The target is a helix-turn-helix transcriptional regulator from Eubacteriales, possibly a single domain of it. Its site is mostly helical, with adjoining loops, and mixes hydrophobic and charged side chains.

Target sequence: MQSYERKQGRQMPQFVQTEQQRELIESLVRELPLYRKKMHMSQAELGDAIGKSRQKISEMERGAAPLGWDTYLAILMVLGAHGVLEPRGRDAERLAATGKLIGGRIRL

The binder is a 114-residue nanobody that starts as: DVQLQESGGGLVQAGGSLRLSCAASGSSIRRYFIGWWRQAPGKEREFVARISPSGNTLLADSVKGRFTISIDSAENTLALQMNRLKPEDTAVYYCFALRGGLYWGQGTQVTVSS

Computed backbone of the complex, before any changes:
């Protein structure tokens, strides 16, 4: 199990994202600086929480680097743990659509 | 991997104070974003407070000025000092830790009577 999980974590996803995944990622990235402000998090702290450098977070927020699906899910976990995802509206729609794509629900 | 155990819940009169503790084992508490959520009967869970590894705190608007969150690195514990308690604060309080994964305690009941 450990090696299987490590192998999947090291196995770069095909850079081919579904259109649905791309739309969800773009929606999240657009609001990420606002979410960070609500959470009182610097870019460095968000990076620390998800295993990315400050520089990588900055590049993702500016659109200078792609944001992968696994990074998107990790960010959702951080947002959920901080209670900054609204129970209705776009946040709820994003969570529901993400749940359908991973074959389960994202609870927070 | 970190395990969390809450304590300190109980019954208290409105206006009173209570101090919750969350003991961490398996890893140092300082490495985590660590904090509290609560769930009142019949309501959705809500965020209460969190302290970051760098010491930055975040409190929900509903508890600002009344609750204080802190860590004791020597005891490897998180604390929530709750003052001027209101019946609306009645809930099960859950400790959480976040770094790469999300870990939860089992909860401690706080009941605030009129």
């Amino acid at each position: 199990m450990q090696s299987y999980e490590r192998k999947q974590g090291r196995q770069m996803p095909q850079f081919v994202q579904t259109e649905q995944q791309r739309e969800l990622i773009e929606s999240l990235v657009r609001e990420l600086p606002l979410y960070r402000k609500k959470m009182h998090m610097s870019q460095a702290e968000l990076g620390d929480a998800i295993g990315k450098s400050r520089q990588k977070i900055s590049e993702m927020e500016r659109g200078a680097a792609p944001l992968g699906w696994d990074t998107y899910l990790a960010i959702l976990m951080v947002l959920g743990a901080h209670g900054v995802l609204e129970p209705r509206g776009r946040d709820a729609e994003r969570l529901a659509a993400t749940g359908k794509l991973i074959g389960g629900r994202i609870r927070l | 991997d970190v395990q969390l155990q809450e304590s300190g819940g109980g019954l208290v009169q409105a206006g009173g104070s209570l101090r919750l503790s969350c003991a961490a084992s398996g890893s140092s508490i300082r490495r985590y974003f660590i904090g509290w959520w609560r769930q009142a009967p019949g309501k959705e869970r809500e965020f209460v407070a969190r302290i970051s590894p760098s010491g930055n705190t975040l409190l929900a608007d509903s508890v600002k000025g009344r609750f204080t969150i802190s860590i004791d690195s020597a005891e490897n514990t998180l604390a929530l000092q709750m003052n001027r308690l209101k019946p609306e604060d009645t809930a099960v309080y859950y400790c959480f830790a976040l770094r790469g994964g999300l870990y939860w305690g089992q909860g401690t009941q706080v009941t605030v009577s009129s």

Numbering is sequential along each chain, not by an antibody scheme. Structures and outcomes alike are computed, so each verdict rests on a prediction and not on an assay. Each mutant is built on the best binder so far, the incumbent, and compared with it.

For the binder carrying F33->L + G100->D, predicted association is strongly disfavored relative to the incumbent. F33 in CDR1 rests on target M41, E45 and A49, and G100 in CDR3 makes a backbone-to-backbone hydrogen bond with target A49. The mutant cannot be placed reliably. Leucine may cover too little surface, or aspartate may be repelled by target D48.

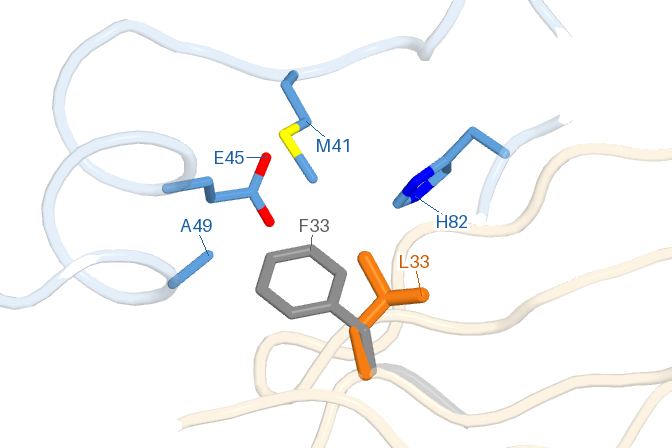
F33->L is laid onto the earlier pose, with the old side chain gray, the new one orange, and target M41, E45, A49 and H82 blue. Each close-up shows one of several predicted models, with close polar atoms joined by dashes; the discussion ignores those that don't recur across predictions.

Engineered into the incumbent, N56->S + R99->Q roughly preserves predicted binding, and is not kept. Position 56 in CDR2 only grazes target E45, plus H40 as serine, while either residue at CDR3 position 99 just brushes target D48 and A49. Such marginal contacts probably leave little to lose.

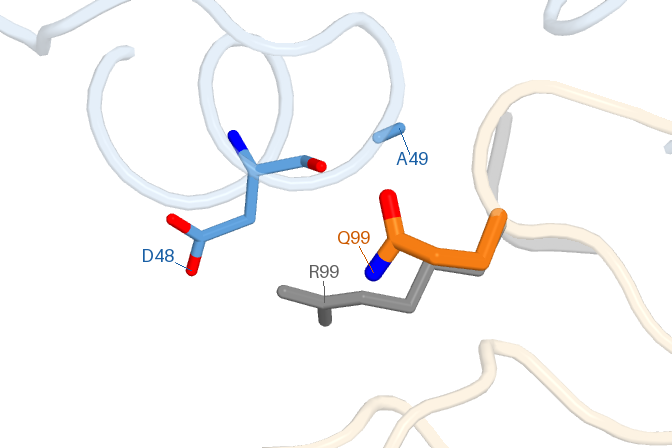
R99->Q is shown beside target D48 and A49.

It would seem that G100->Y + G101->H leaves predicted affinity higher, and this mutant becomes the incumbent. Y100 keeps the backbone bond to target A49 and adds packing against target A49, I50 and G51, which glycine has no side chain to supply. That may explain the gain, though H101, which like the glycine before it only skims target M77, could contribute.

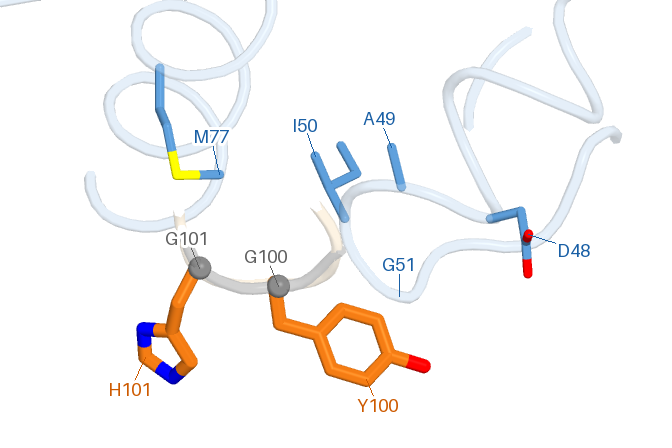
G100->Y + G101->H is shown with target D48, A49, I50, G51 and M77.

I34->M + Y100->R makes modelled binding stronger, and both mutations are carried forward with H101. Neither residue at CDR1 position 34 has a lasting target contact. R100 gives up the tyrosine's packing but holds the backbone bond, so the contacts do not explain the gain. A positive charge near target D48 is one possibility, and an internal effect of M34 another.

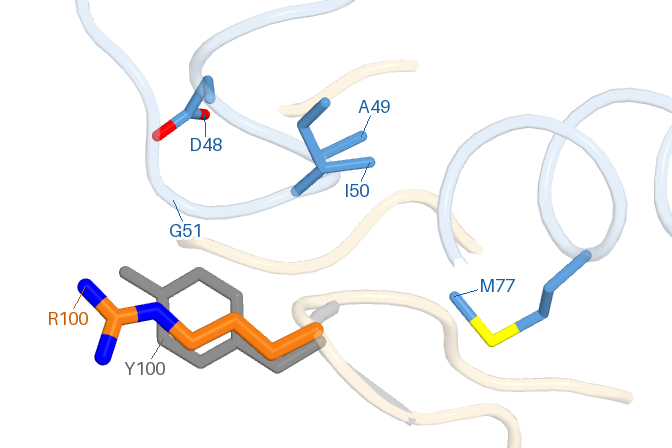
Y100->R is shown with target D48, A49, I50, G51 and M77.

In the computational screen, L98->K + R100->K is predicted to weaken binding severely. L98 in CDR3 sits against target M77 and V78, and the mutant has no dependable pose. Lysine keeps the charge at position 100, so the likelier cause is the new charge on a hydrophobic patch at position 98.

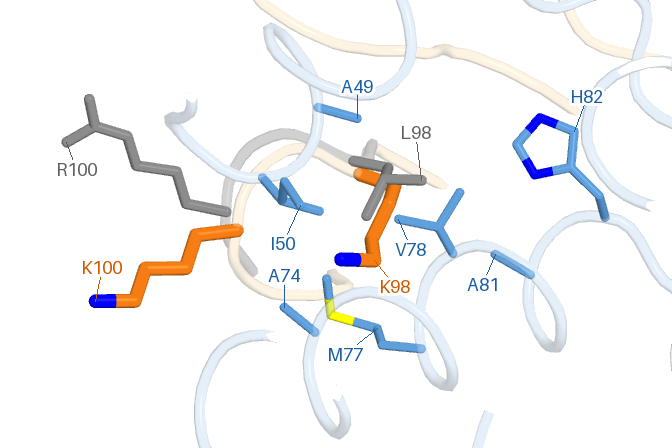
L98->K + R100->K is laid onto the earlier pose near target A49, M77 and V78.

Due to F33->P + R99->P, the modelled interaction is badly undermined, with no clear placement of the binder. In this incumbent, R99 forms a salt bridge with target D48. The prolines remove both that charge and the ring that covers target M41, E45 and A49, and may also distort their loops.

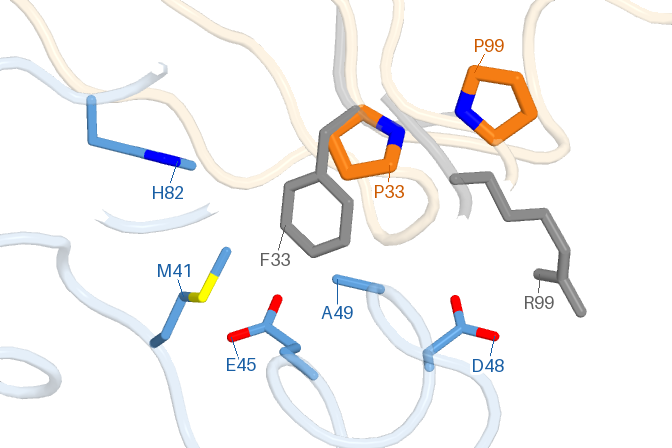
F33->P + R99->P is laid onto the earlier pose near target M41, E45, D48 and A49.

For the binder carrying L98->W + L102->T, computed association is heavily disfavored, and the pose is uncertain. In the incumbent, L98 meets target M77 and V78, while its CDR3 neighbor L102 meets target M77, A81 and L108. Tryptophan may be too bulky for this patch, and threonine too short and polar.

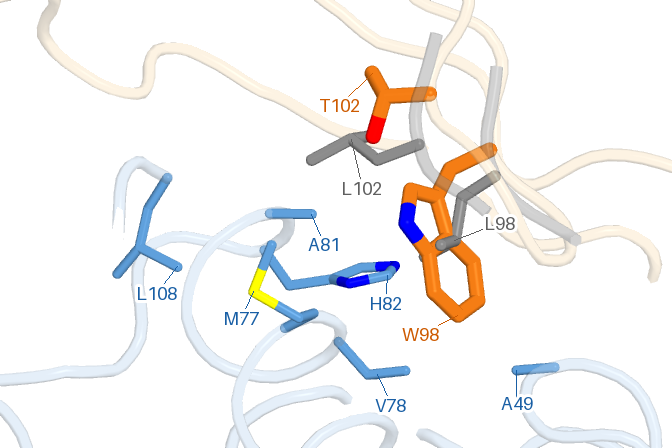
L98->W + L102->T is shown with target M77, V78, A81 and L108.

Introduced into the incumbent, L98->Y + L102->T greatly loosens predicted binding. The same two leucines are replaced, and again no trustworthy pose emerges. Because this mutant and the previous one share T102, neither shows whether an aromatic at position 98 is harmful by itself.

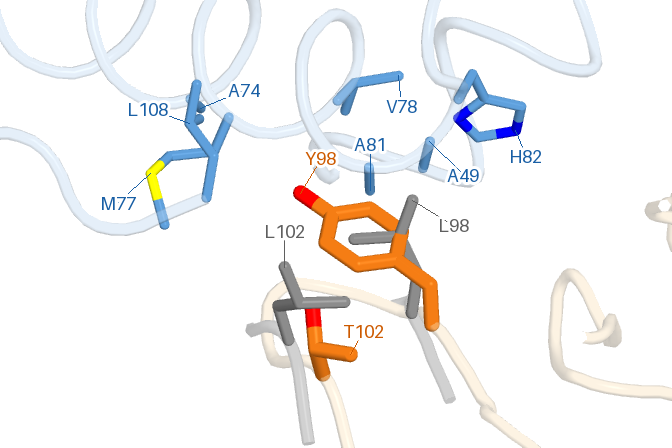
L98->Y + L102->T is shown with target A74, M77, V78, A81 and L108.

R50->V + T57->V appears to leave predicted affinity far lower, with no settled pose. In CDR2, R50 hydrogen-bonds to the backbone of target M39 and to target H82, against which it also packs, whereas T57 hardly reaches target H40. Valine has neither arginine's length nor its hydrogen-bond donors, making position 50 the stronger suspect.

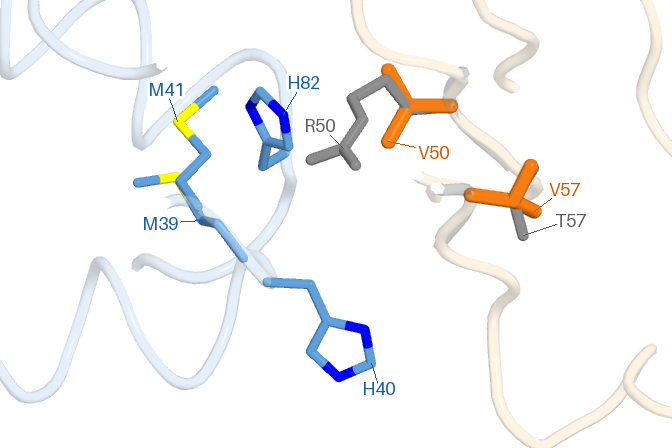
R50->V + T57->V is laid onto the earlier pose near target M39, H40, M41 and H82.

R31->F + L58->F makes predicted binding weaker. In CDR2, F58 extends the leucine's contacts with target M39 and H40 to target K38, H82 and V84. However, CDR1 position 31 loses its faint contact with target D48, and binder R99 loses its salt bridge to the same residue. The wider packing may not make up for the lost charge pairing.

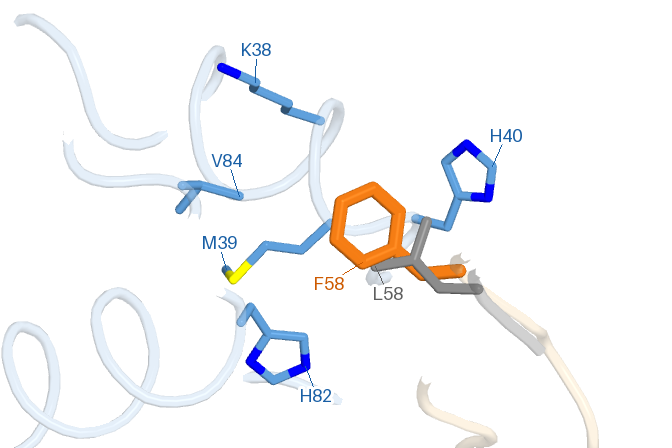
L58->F is shown with target K38, M39, H40, H82 and V84.

In the screen, S52->G + N56->D is predicted to weaken binding. Glycine removes the CDR2 hydroxyl that hydrogen-bonds to target E45. D56 still grazes target H40 but no longer E45, whose charge may repel it. Either change could account for the decline.

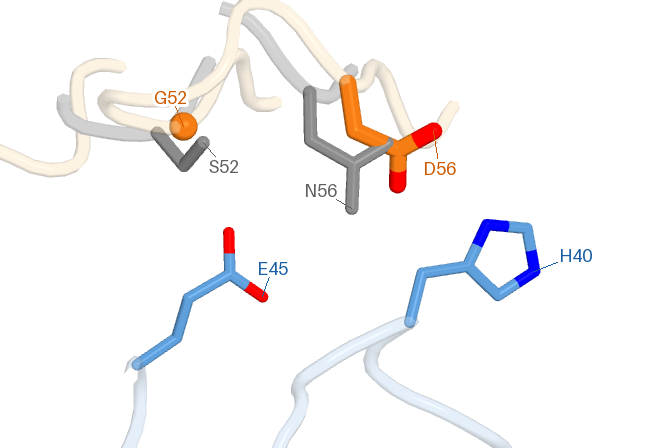
S52->G + N56->D is shown with target H40 and E45.

Due to R100->Y + L102->Q, the computed interaction is severely undermined. Y100 keeps the backbone bond and regains its packing on target A49, I50 and G51, while Q102 stays against target M77 and A81 but loses L108. Tyrosine was part of an earlier gain, which points to the polar glutamine on a hydrophobic surface, although giving up R100 may cost something too.

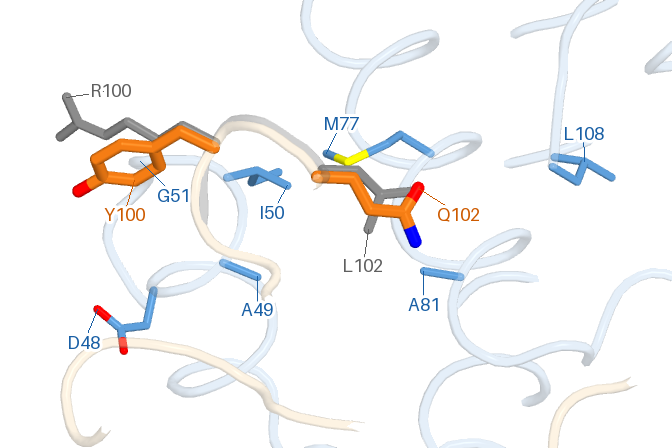
R100->Y + L102->Q is shown with target A49, I50, G51, M77, A81 and L108.

For the binder carrying F33->Y + H101->N, predicted association is disfavored. Y33 retains target M41 and A49 but loses E45, and binder S52 and S54 both lose their hydrogen bonds to that glutamate. Binder R99 gains a bond to the backbone of target D48, and position 101 still only skims target M77. The added hydroxyl plausibly upsets the arrangement around the glutamate.

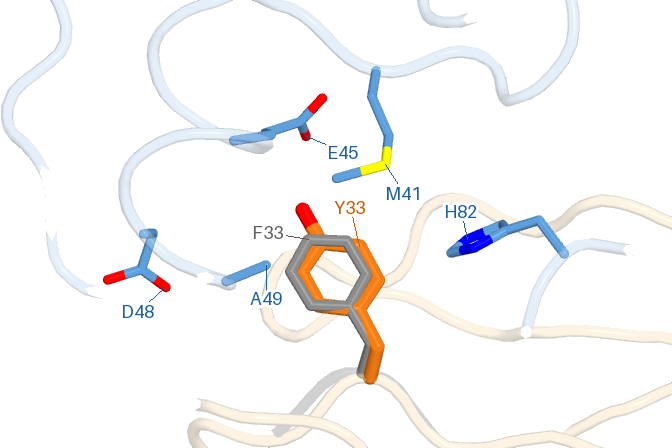
F33->Y is shown with target M41, E45, D48, A49 and H82.

Built into the incumbent, S52->W + R99->K sharply loosens modelled binding and leaves the pose unresolved. Tryptophan may crowd the space where serine bonds to target E45. Lysine keeps a positive charge, but may not reproduce arginine's pairing with target D48.

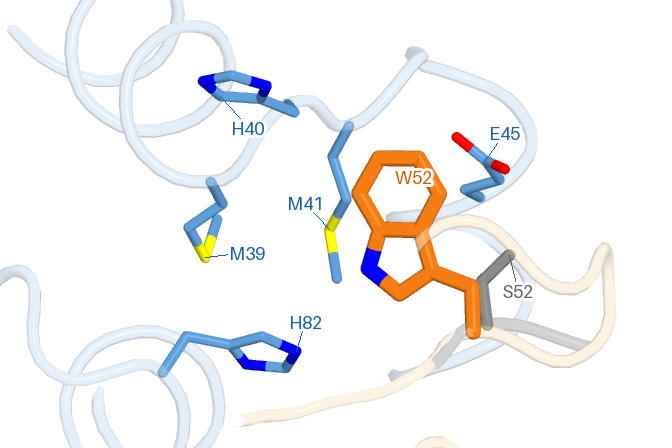
S52->W is shown with target M39, H40, M41, E45 and H82.

It would seem that L58->D + R99->D leaves expected affinity much lower, with no credible placement. One aspartate replaces the leucine lying on target M39 and H40, and the other reverses the charge facing target D48. Lost packing and repulsion are both plausible causes.

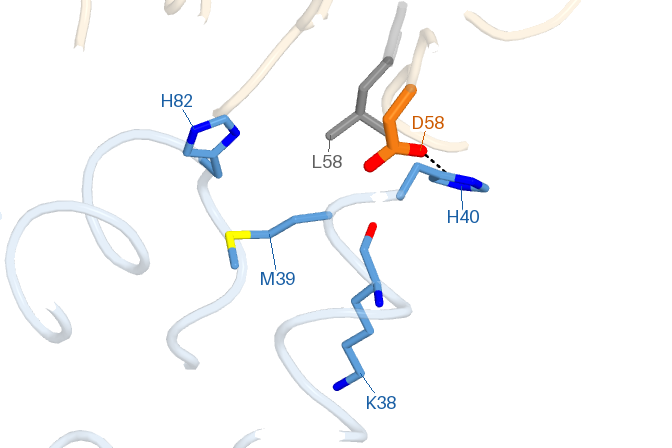
L58->D is shown with target K38, M39, H40 and H82.

R99->Y + R100->A makes computed binding weaker. Y99 lies against target D48 but cannot form the salt bridge, while A100 keeps the backbone bond to target A49. Removing two positive charges beside an acidic residue probably explains the loss, though their shares cannot be separated.

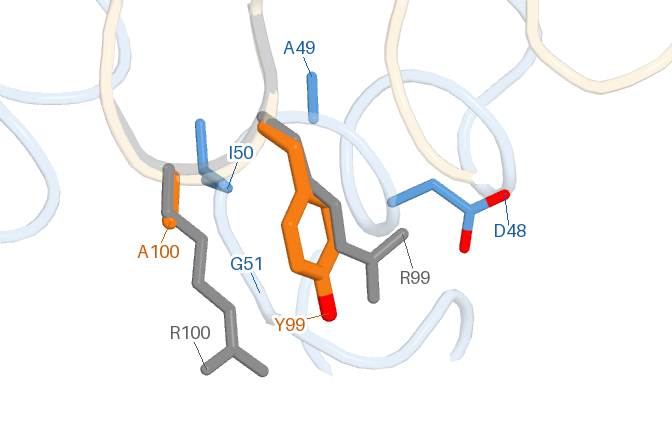
R99->Y + R100->A is shown with target D48, A49, I50 and G51.

In the screen, F33->I + L58->E is predicted to weaken binding greatly, and no reliable complex results. Branched isoleucine may not match the flat ring's fit over target M41, E45 and A49, and glutamate brings a charge to where leucine lay on target M39 and H40.

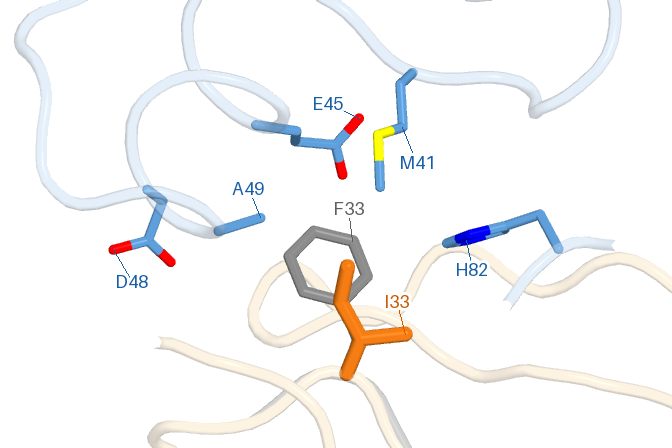
F33->I is laid onto the earlier pose near target M41, E45, D48, A49 and H82.

The best design overall carries I34->M + G100->R + G101->H relative to the start. It is predicted to bind far better than the starting nanobody, with moderate confidence in the modelled interface.

Final sequence: DVQLQESGGGLVQAGGSLRLSCAASGSSIRRYFMGWWRQAPGKEREFVARISPSGNTLLADSVKGRFTISIDSAENTLALQMNRLKPEDTAVYYCFALRRHLYWGQGTQVTVSS

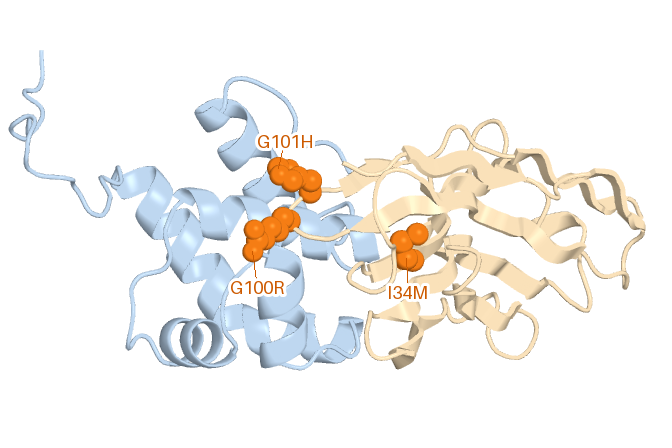
The whole final complex is shown with the target pale blue, the binder pale orange, and side chains that differ from the start as orange spheres.

The mutations all come in pairs, so preferences at single positions are inferences. The predictions favor a binder with a hydrophobic face: phenylalanine at 33 over target M41 and A49, leucine at 58 on target M39 and H40, and leucines at 98 and 102 around target M77. The binder's framework residues W37, F47 and W104, never varied, add packing on target A81, H82 and L108 respectively.

Around that face, they favor binder R50 bonding to target M39 and H82, small hydroxyl side chains at binder 52 and 54 for target E45, and binder R99 opposite target D48. Binder position 100 bonds to target A49 through its backbone with several different side chains, and is arginine in the best design. The predictions argue against polar or charged replacements for the interface leucines, even modest changes to binder F33, removing or crowding the partners of target E45, and stripping positive charge from the vicinity of target D48.